A binder for this site on a PepSY domain-containing protein from Planctomycetota faced a problem of mixed chemistry. Hydrophobic side chains lay beside a strand rich in glutamate and a helix bearing lysine, so covering the nonpolar surface meant approaching charged groups that are costly to separate from water.

Target sequence: MIDVKQASKLAIEYFTTLFENKYSNLTLEEVEVSGDGKYWYITLGYDIDKPFSVTLPLRKTGREYKRFKIDVESGKVLSMQIRKPDQIQNF

Starting minibinder, 89 residues: SLLRLSPLERRAVDFLDRNADEFFPPSRPVTISSIQRAVRRFVSRLPAGAIPPEYRSPAGRRLLEAQMFAFMFRYLRRVPGGRYRFAFD

The two are predicted to dock like this:
Amino acid sequence: MIDVKQASKLAIEYFTTLFENKYSNLTLEEVEVSGDGKYWYITLGYDIDKPFSVTLPLRKTGREYKRFKIDVESGKVLSMQIRKPDQIQNF
Amino acid sequence: SLLRLSPLERRAVDFLDRNADEFFPPSRPVTISSIQRAVRRFVSRLPAGAIPPEYRSPAGRRLLEAQMFAFMFRYLRRVPGGRYRFAFD
């Protein structure tokens, strides 16, 4: 069974494996546990470069958020989903 | 909704008001470990009568610690003056 420190590490490792060096400023934004205690919900925030779509392909930095559902007993990452910015608490 | 705290949450607020500078001194970053330490201290000092029945098993104890961690992580803020306190917005 995993604690919050292990859950956060698993989310970070899952994220970094998928996104390699295509992000910056990766931070832990939210931590929640399900009412039955079976799932961790971990939100990570990060910066990305987005291409500007005009005649000059200037990069536009934006901040995105992913919410990870993690099984408390196994530590398996069950899902990774877009998290809306208006619901994010900051530390 | 934002103004209603459970009895346990109210106790956690009182605990932090009295102990925040020990666990969250302004000179150090807040970390997962520092919040975990505060939660463990808070739970260890709860009177037996203040612990609802669902938290009294070993699995219930882990759930209580997880929920108190989530509560502190969500509402602990650096306030004007540089100290750490609960802020509810």

All structures and outcomes here were computed, so each verdict reflects a predicted interface and not a measured affinity.

At the start, the binder's second helix placed Ile32, Ser33 and Gln36 against target Asp3, Val4, Lys5 and Leu28. Its third helix ran from target Met1 past Trp40 and along the strand spanning Leu28 to Val33. Each new design was made from the best design so far and compared with it.

## Design 1: Q67I

Q67I greatly improved predicted binding and was carried forward. Gln67, in the binder's third helix, had only grazed target Val33 and Gly35, and isoleucine merely brushed Val33, so local contacts explained little. The gains appeared elsewhere: binder Arg77 formed a hydrogen bond to the backbone of target Leu28 and a salt bridge with Glu29, while binder Phe88 settled against target Ile12. The edit may have acted by changing how the binder sat.

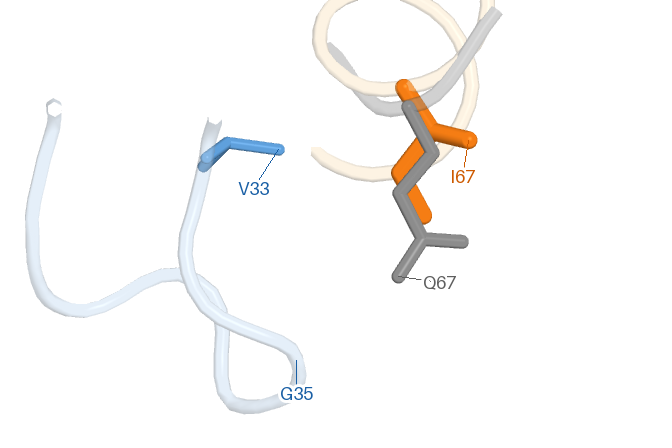
Q67I near target Val33 and Gly35, with the old side chain in gray, the new one in orange and target residues in blue. Dashes in these pictures mark polar contacts in a single prediction; only those that persist from model to model count as bonds in the text.

## Design 2: L3F+S33Y+D89Q

L3F+S33Y+D89Q had a strongly negative predicted effect. Binder Ser33 in the second helix and Asp89 at the chain's end had both held target Lys5, by a hydrogen bond and a salt bridge respectively, whereas binder Leu3 had no lasting partner. The variant could not be placed reliably. Added bulk and lost charge near the lysine were plausible causes, but no edit could be singled out.

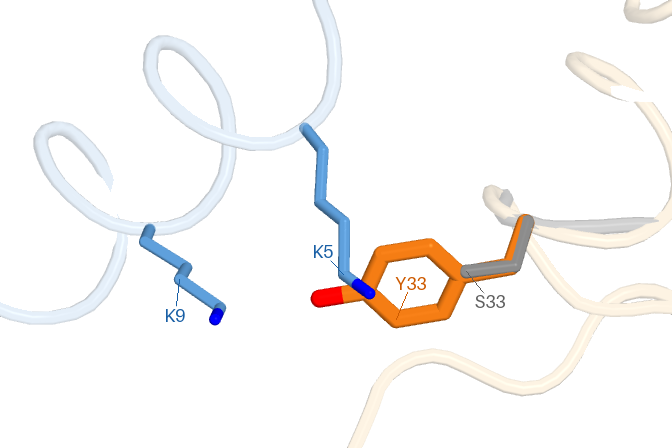
S33Y superimposed on the earlier pose, beside target Lys5 and Lys9.

## Design 3: E54R+V79G+F88L

Predicted binding was reduced by E54R+V79G+F88L, all in binder loops. Arg54 gained a hydrogen bond to the backbone of target Gly35, and binder position 79 remained without a stable contact. Phe88 had covered target Ile12, Leu26, Thr27 and Leu28, but the smaller leucine kept only Ile12, a loss that may have outweighed the new bond.

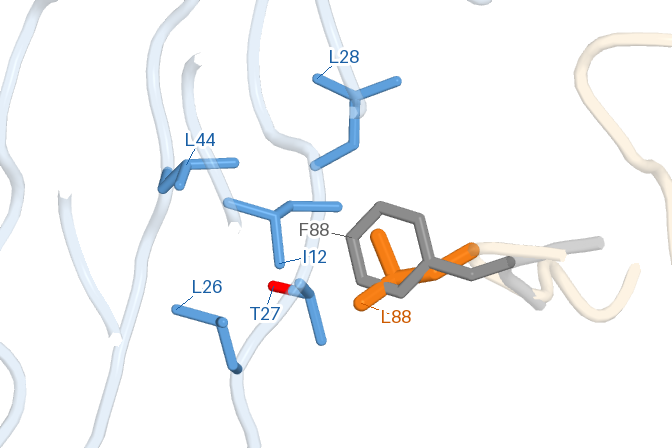
F88L with target Ile12, Leu26, Thr27 and Leu28.

## Design 4: R62F

R62F sharply reduced predicted binding. Arg62, in the binder's third helix, had rested against target Met1. Replacing its flexible, charged side chain with an aromatic ring left the complex without a dependable arrangement, so there were no new contacts to explain the result.

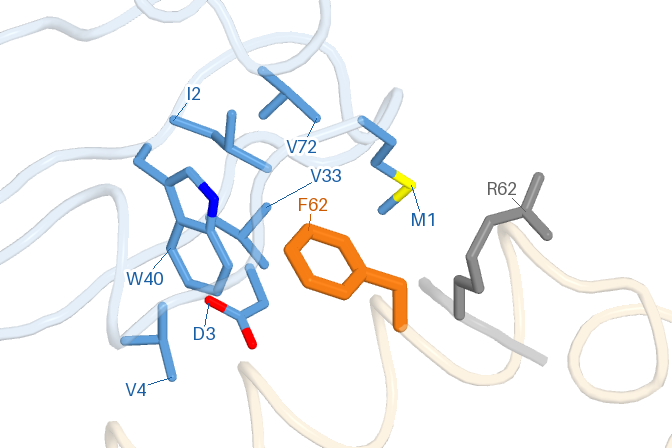
R62F overlaid on the earlier pose, among target Met1, Ile2, Trp40 and Val72.

## Design 5: V79G

With V79G alone, the predicted effect was strongly negative. Neither residue at this loop position held the target, yet binder Arg77 lost its bonds to target Leu28 and Glu29, and binder Phe88 left target Ile12. Glycine allows more backbone conformations, and in this sequence it may have unsettled the segment linking those two binder residues.

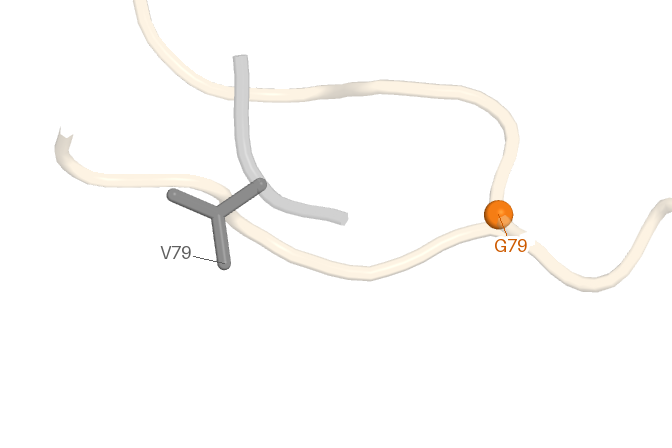
V79G, with the old binder overlaid on the new pose and no target residue near enough to draw.

## Design 6: F88L

F88L by itself greatly reduced predicted binding. The binder's aromatic ring had lain across target Ile12 and Leu26 to Leu28, whereas leucine found no stable contact. Binder Arg77 again lost target Leu28 and Glu29. V79G and F88L had each fared worse alone than together with E54R, a warning that their effects did not simply add.

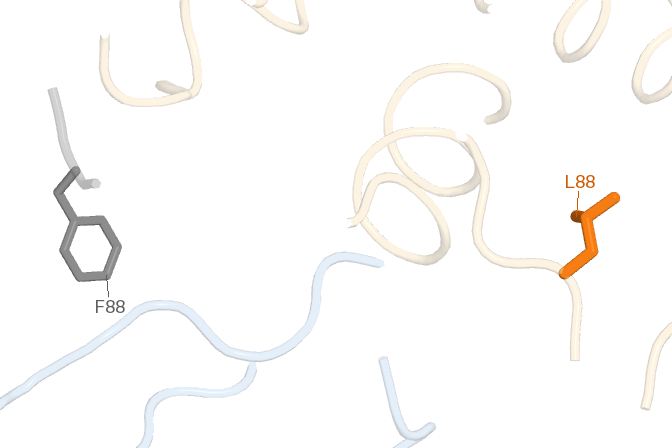
F88L, with the old binder superimposed on the new pose and no target residue within drawing range.

## Design 7: R78K

The predicted effect of R78K was large and negative. Arg78, in the binder's third helix, had donated a hydrogen bond to the backbone of target Gln89. Lysine kept the charge but not the contact, and the links from binder Arg77 to the target strand and from binder Phe88 to target Ile12 also disappeared. Arginine's longer reach and broad guanidinium group probably supplied something that charge alone could not.

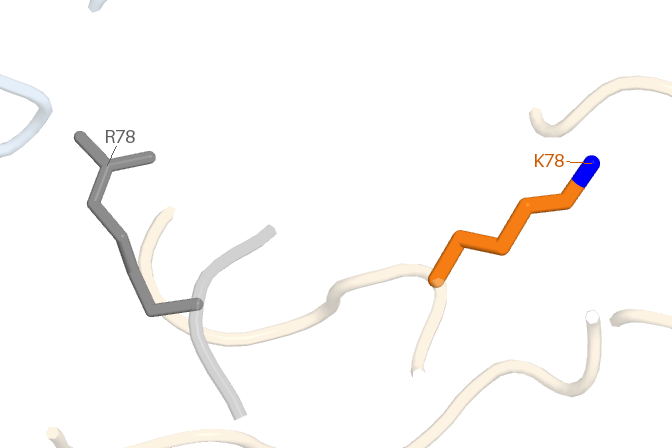
R78K, with the old binder placed on the new pose and no target residue close enough to show.

## Design 8: R62F+G82R+F88L

R62F+G82R+F88L improved predicted binding, and all three edits joined Q67I in the best design so far. Where binder Arg62 had met only target Met1, Phe62 nestled among Met1, Ile2, Trp40 and Val72, a hydrophobic cluster well suited to a phenyl ring. Binder Leu88 retained target Ile12 and Leu28, while Arg82, in a binder loop, had no lasting partner. Salt bridges from binder Arg74 to target Glu32 and from binder Asp89 to target Lys5 were lost.

Nonpolar burial may have repaid those losses. However, R62F and F88L had each been strongly negative alone, and G82R was not tested separately, so the credit belonged to the combination.

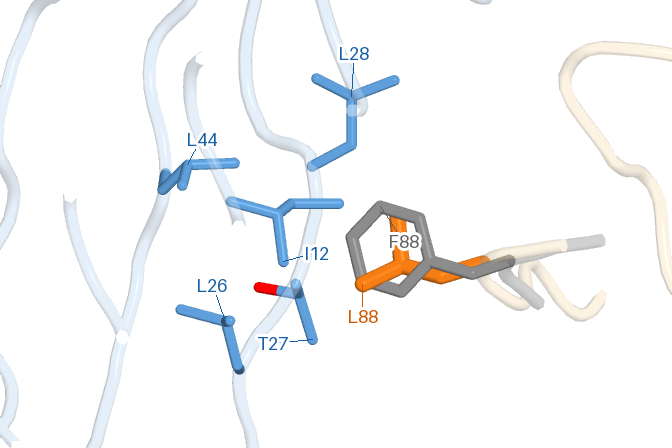
F88L beside target Ile12, Leu26, Thr27, Leu28 and Leu44.

## Design 9: R77A

R77A left predicted binding essentially unchanged and was not kept. From the binder's third helix, Arg77 had formed a salt bridge with target Glu29 and hydrogen bonds to Asn90 and the Leu28 backbone. Alanine made none of these. Exposed polar contacts compete with water and restrain flexible side chains, which may be why their net value was small here.

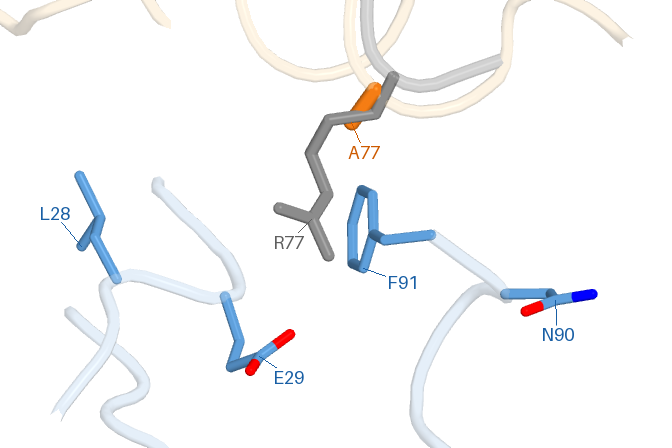
R77A facing target Leu28, Glu29, Asn90 and Phe91.

## Design 10: I32W+S33D+L88F

Predicted binding was greatly reduced with I32W+S33D+L88F. In the binder's second helix, Ile32 had fitted against target Val4, Lys5 and Leu28, but tryptophan met Lys5 and Ser8 instead. Binder Asp33 replaced a hydrogen bond to target Lys5 with a salt bridge, and the restored Phe88 reached only target Leu28. Although the third helix gained contacts, binder Gln36 lost target Asp3 and Val4. The bulky indole may have displaced the second helix, though that edit was not isolated.

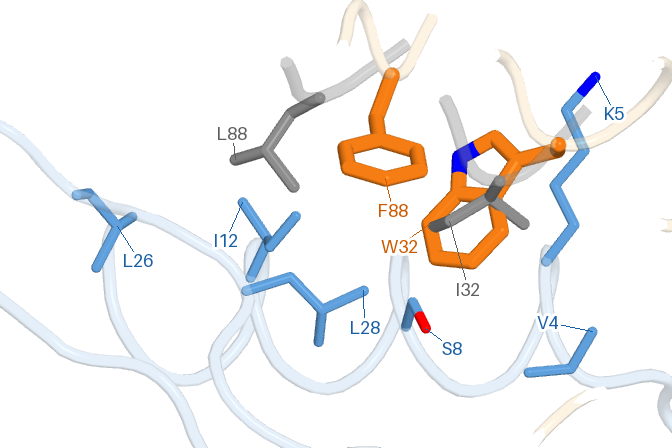
I32W and L88F with target Val4, Lys5, Ser8, Ile12 and Leu28.

## Design 11: F62E+F73W+R82D

F62E+F73W+R82D produced a large negative predicted effect. Binder Glu62 kept only target Met1 from the hydrophobic cluster, and neighbouring Leu63 lost target Val33. Further along the third helix, Trp73 lay against target Leu28 and Val31 and bonded to the Glu29 backbone, while binder position 82 still had no stable contact. A carboxylate is a poor match for a nonpolar cluster, making F62E a likely contributor.

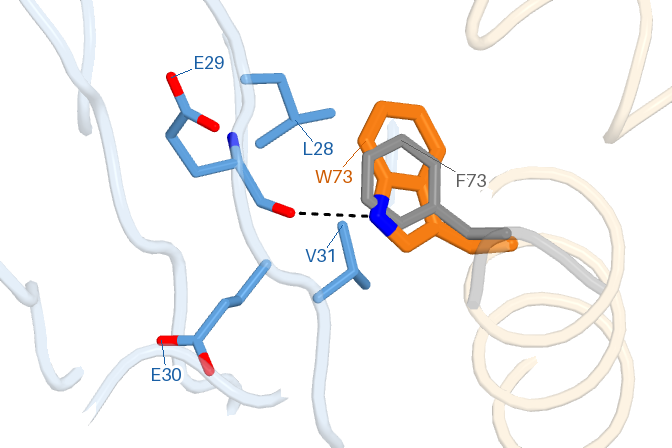
F73W against target Leu28, Glu29, Glu30 and Val31.

## Design 12: Q36N+R77D+R78L

Q36N+R77D+R78L reduced predicted binding by a wide margin. The shorter binder Asn36 lost the hydrogen bond to target Asp3 and only skimmed Val4. Binder Asp77 kept none of arginine's contacts, Leu78 leaned on target Phe91, and the binder shifted position. Since alanine had been tolerated at position 77, any harm there probably came from bringing negative charge near target Glu29, though the other edits could also have been responsible.

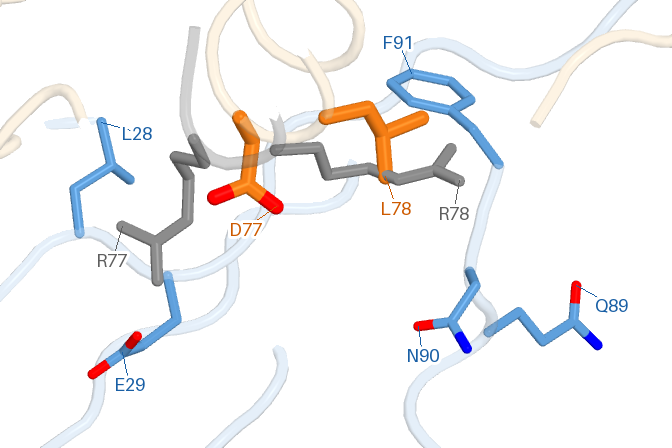
R77D and R78L near target Leu28, Glu29, Gln89, Asn90 and Phe91.

## Design 13: F73W

On its own, F73W had a negative predicted effect. Binder Phe73 had lain along target Leu28, Glu29 and Glu30. Tryptophan added a hydrogen bond to the Glu29 backbone but gave up Glu30, suggesting that the ring's fit on the strand mattered more than an extra polar bond. The drop was milder than in design 11, pointing to a further cost from the other edits there.

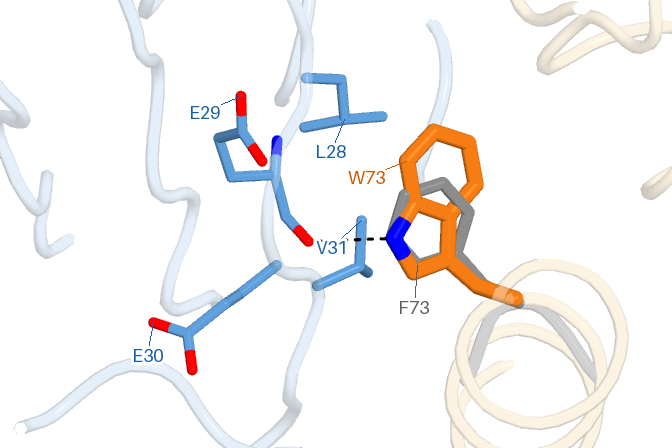
F73W beside the target stretch from Leu28 to Val31.

## Design 14: E54K+F62R+F73V

Under E54K+F62R+F73V, predicted binding was sharply reduced. Binder Lys54 found no lasting partner, Arg62 gave up the hydrophobic cluster apart from a faint touch on target Met1, and Val73 only grazed the target strand. New packing by binder Ile32, Phe69 and Ala70 did not compensate, and binder Gln36 slipped off target Val4. Removing both aromatic rings probably weakened two anchors of the third helix at once.

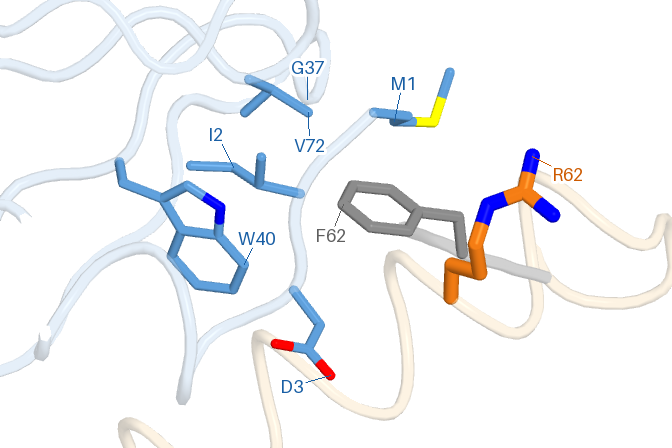
F62R among target Met1, Ile2, Trp40 and Val72.

## Design 15: I67R

Predicted binding was effectively unchanged by I67R, so isoleucine stayed. Binder Arg67 exchanged a glancing contact with target Val33 for a hydrogen bond to the Gly35 backbone, and binder Arg74 regained its salt bridge with target Glu32. As in design 9, polar contacts changed with little apparent net effect.

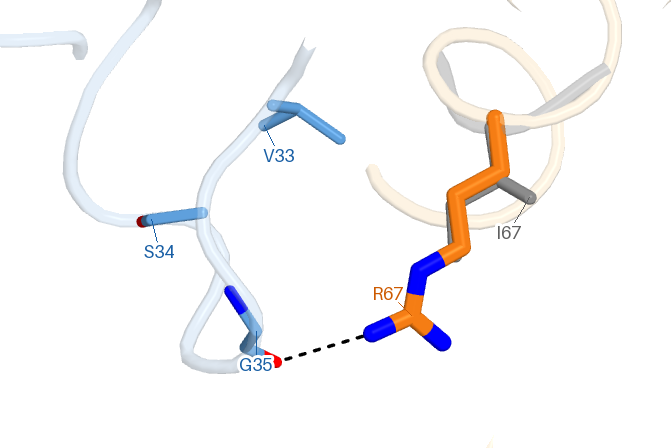
I67R next to target Val33, Ser34 and Gly35.

## Design 16: V79G

V79G, now made on the sequence from design 8, improved predicted binding and was carried forward. Valine had made no stable contact, and glycine only brushed target Phe91. Elsewhere, binder Leu2 met target Phe91, binder Ala70 met target Val31, and binder Arg78 bonded to the backbone of target Glu29. The backbone freedom that seemed disruptive in design 5 may have allowed a closer fit once positions 62, 82 and 88 had changed.

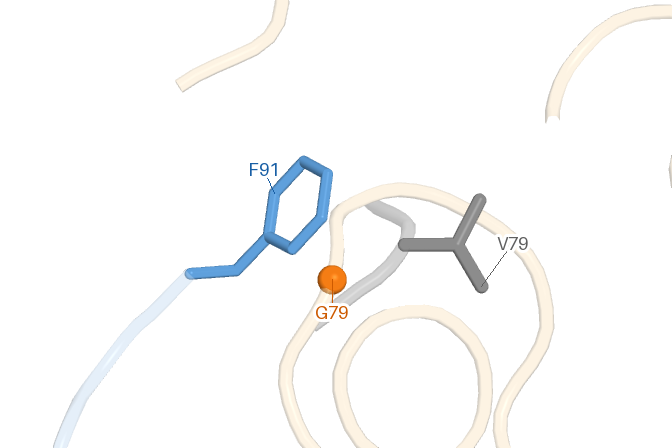
V79G near target Phe91.

## Design 17: F73S

F73S had a strongly negative predicted effect. Binder Phe73 had covered target Leu28 through Val31, whereas the small, polar serine held nothing. The binder moved, losing packing by its Gln36, Leu63 and Arg77 on target Val4, Val33 and Glu29 respectively. Such widespread losses suggested that the ring helped to seat the whole interface.

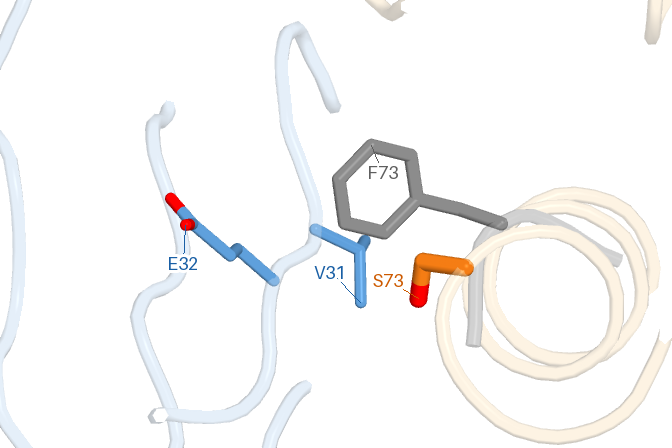
F73S near target Val31 and Glu32, with the old binder overlaid on the new pose.

## Design 18: L5W+L63S+Y75R

L5W+L63S+Y75R greatly reduced predicted binding. In the binder's third helix, Ser63 scarcely reached target Val33, which leucine had covered, and Arg75 lost tyrosine's contact with target Phe91. In a binder loop, Trp5 lost leucine's light touch on that same ring. Binder Leu2 and Phe71 also left Phe91, and binder Ala70 left target Val31. A new bond from binder Arg77 to the backbone of target Glu29 apparently could not offset so much lost packing.

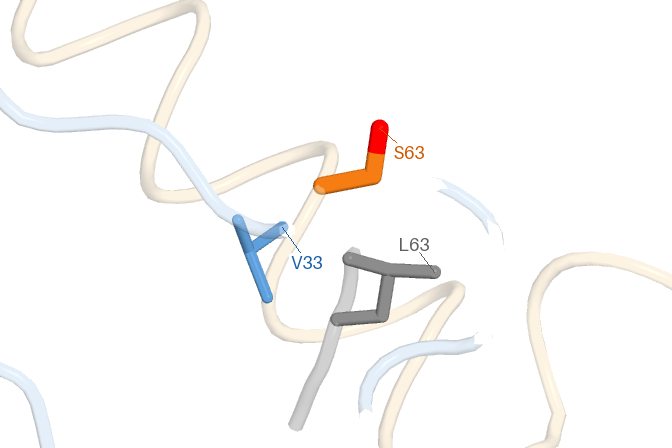
L63S beside target Val33, with the old binder superimposed on the new pose.

## The resulting binder

Design 16 was the best overall, carrying R62F+Q67I+V79G+G82R+F88L. Its predicted binding was greatly improved over the start, and its interface was modelled with confidence.

Final sequence: SLLRLSPLERRAVDFLDRNADEFFPPSRPVTISSIQRAVRRFVSRLPAGAIPPEYRSPAGRFLLEAIMFAFMFRYLRRGPGRRYRFALD

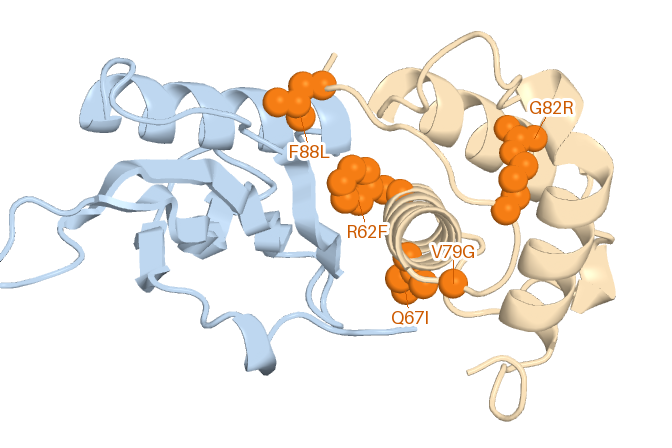
The final complex, with the target in pale blue, the binder in pale orange and side chains that differ from the start as orange spheres.

## What the predictions favored

The predictions favored a hydrophobic face on the binder's third helix. The clearest requirement was phenylalanine at position 73, over target Leu28 to Val31, where both larger tryptophan and smaller serine reduced predicted binding. Binder Phe62 suited the cluster of target Met1, Ile2, Trp40 and Val72, although it was favored only when introduced with Arg82 and Leu88. Between the rings, binder Leu63, Ala66, Phe69 and Ala70 covered the surface around target Val31 and Val33. Binder Leu2, Phe71 and Tyr75 gathered around target Phe91, and binder Leu88 met target Ile12.

Around this core, the favored designs kept binder Ile32 against target Lys5 and Leu28, binder Ser33 and Gln36 bonded to target Lys5 and Asp3, and arginine at binder position 78 reaching the target backbone. Support for the second-helix residues came only from combined edits. Binder position 67 accepted isoleucine or arginine, and position 77 tolerated alanine.

The predictions argued against putting small polar or charged residues on the hydrophobic patches, adding bulk beside target Lys5, or trading packing for an extra hydrogen bond, and more tentatively against an acid near target Glu29. They favored Phe62, Gly79 and Leu88 in the binder only in suitable company, so an edit rejected in one sequence was worth testing again in another.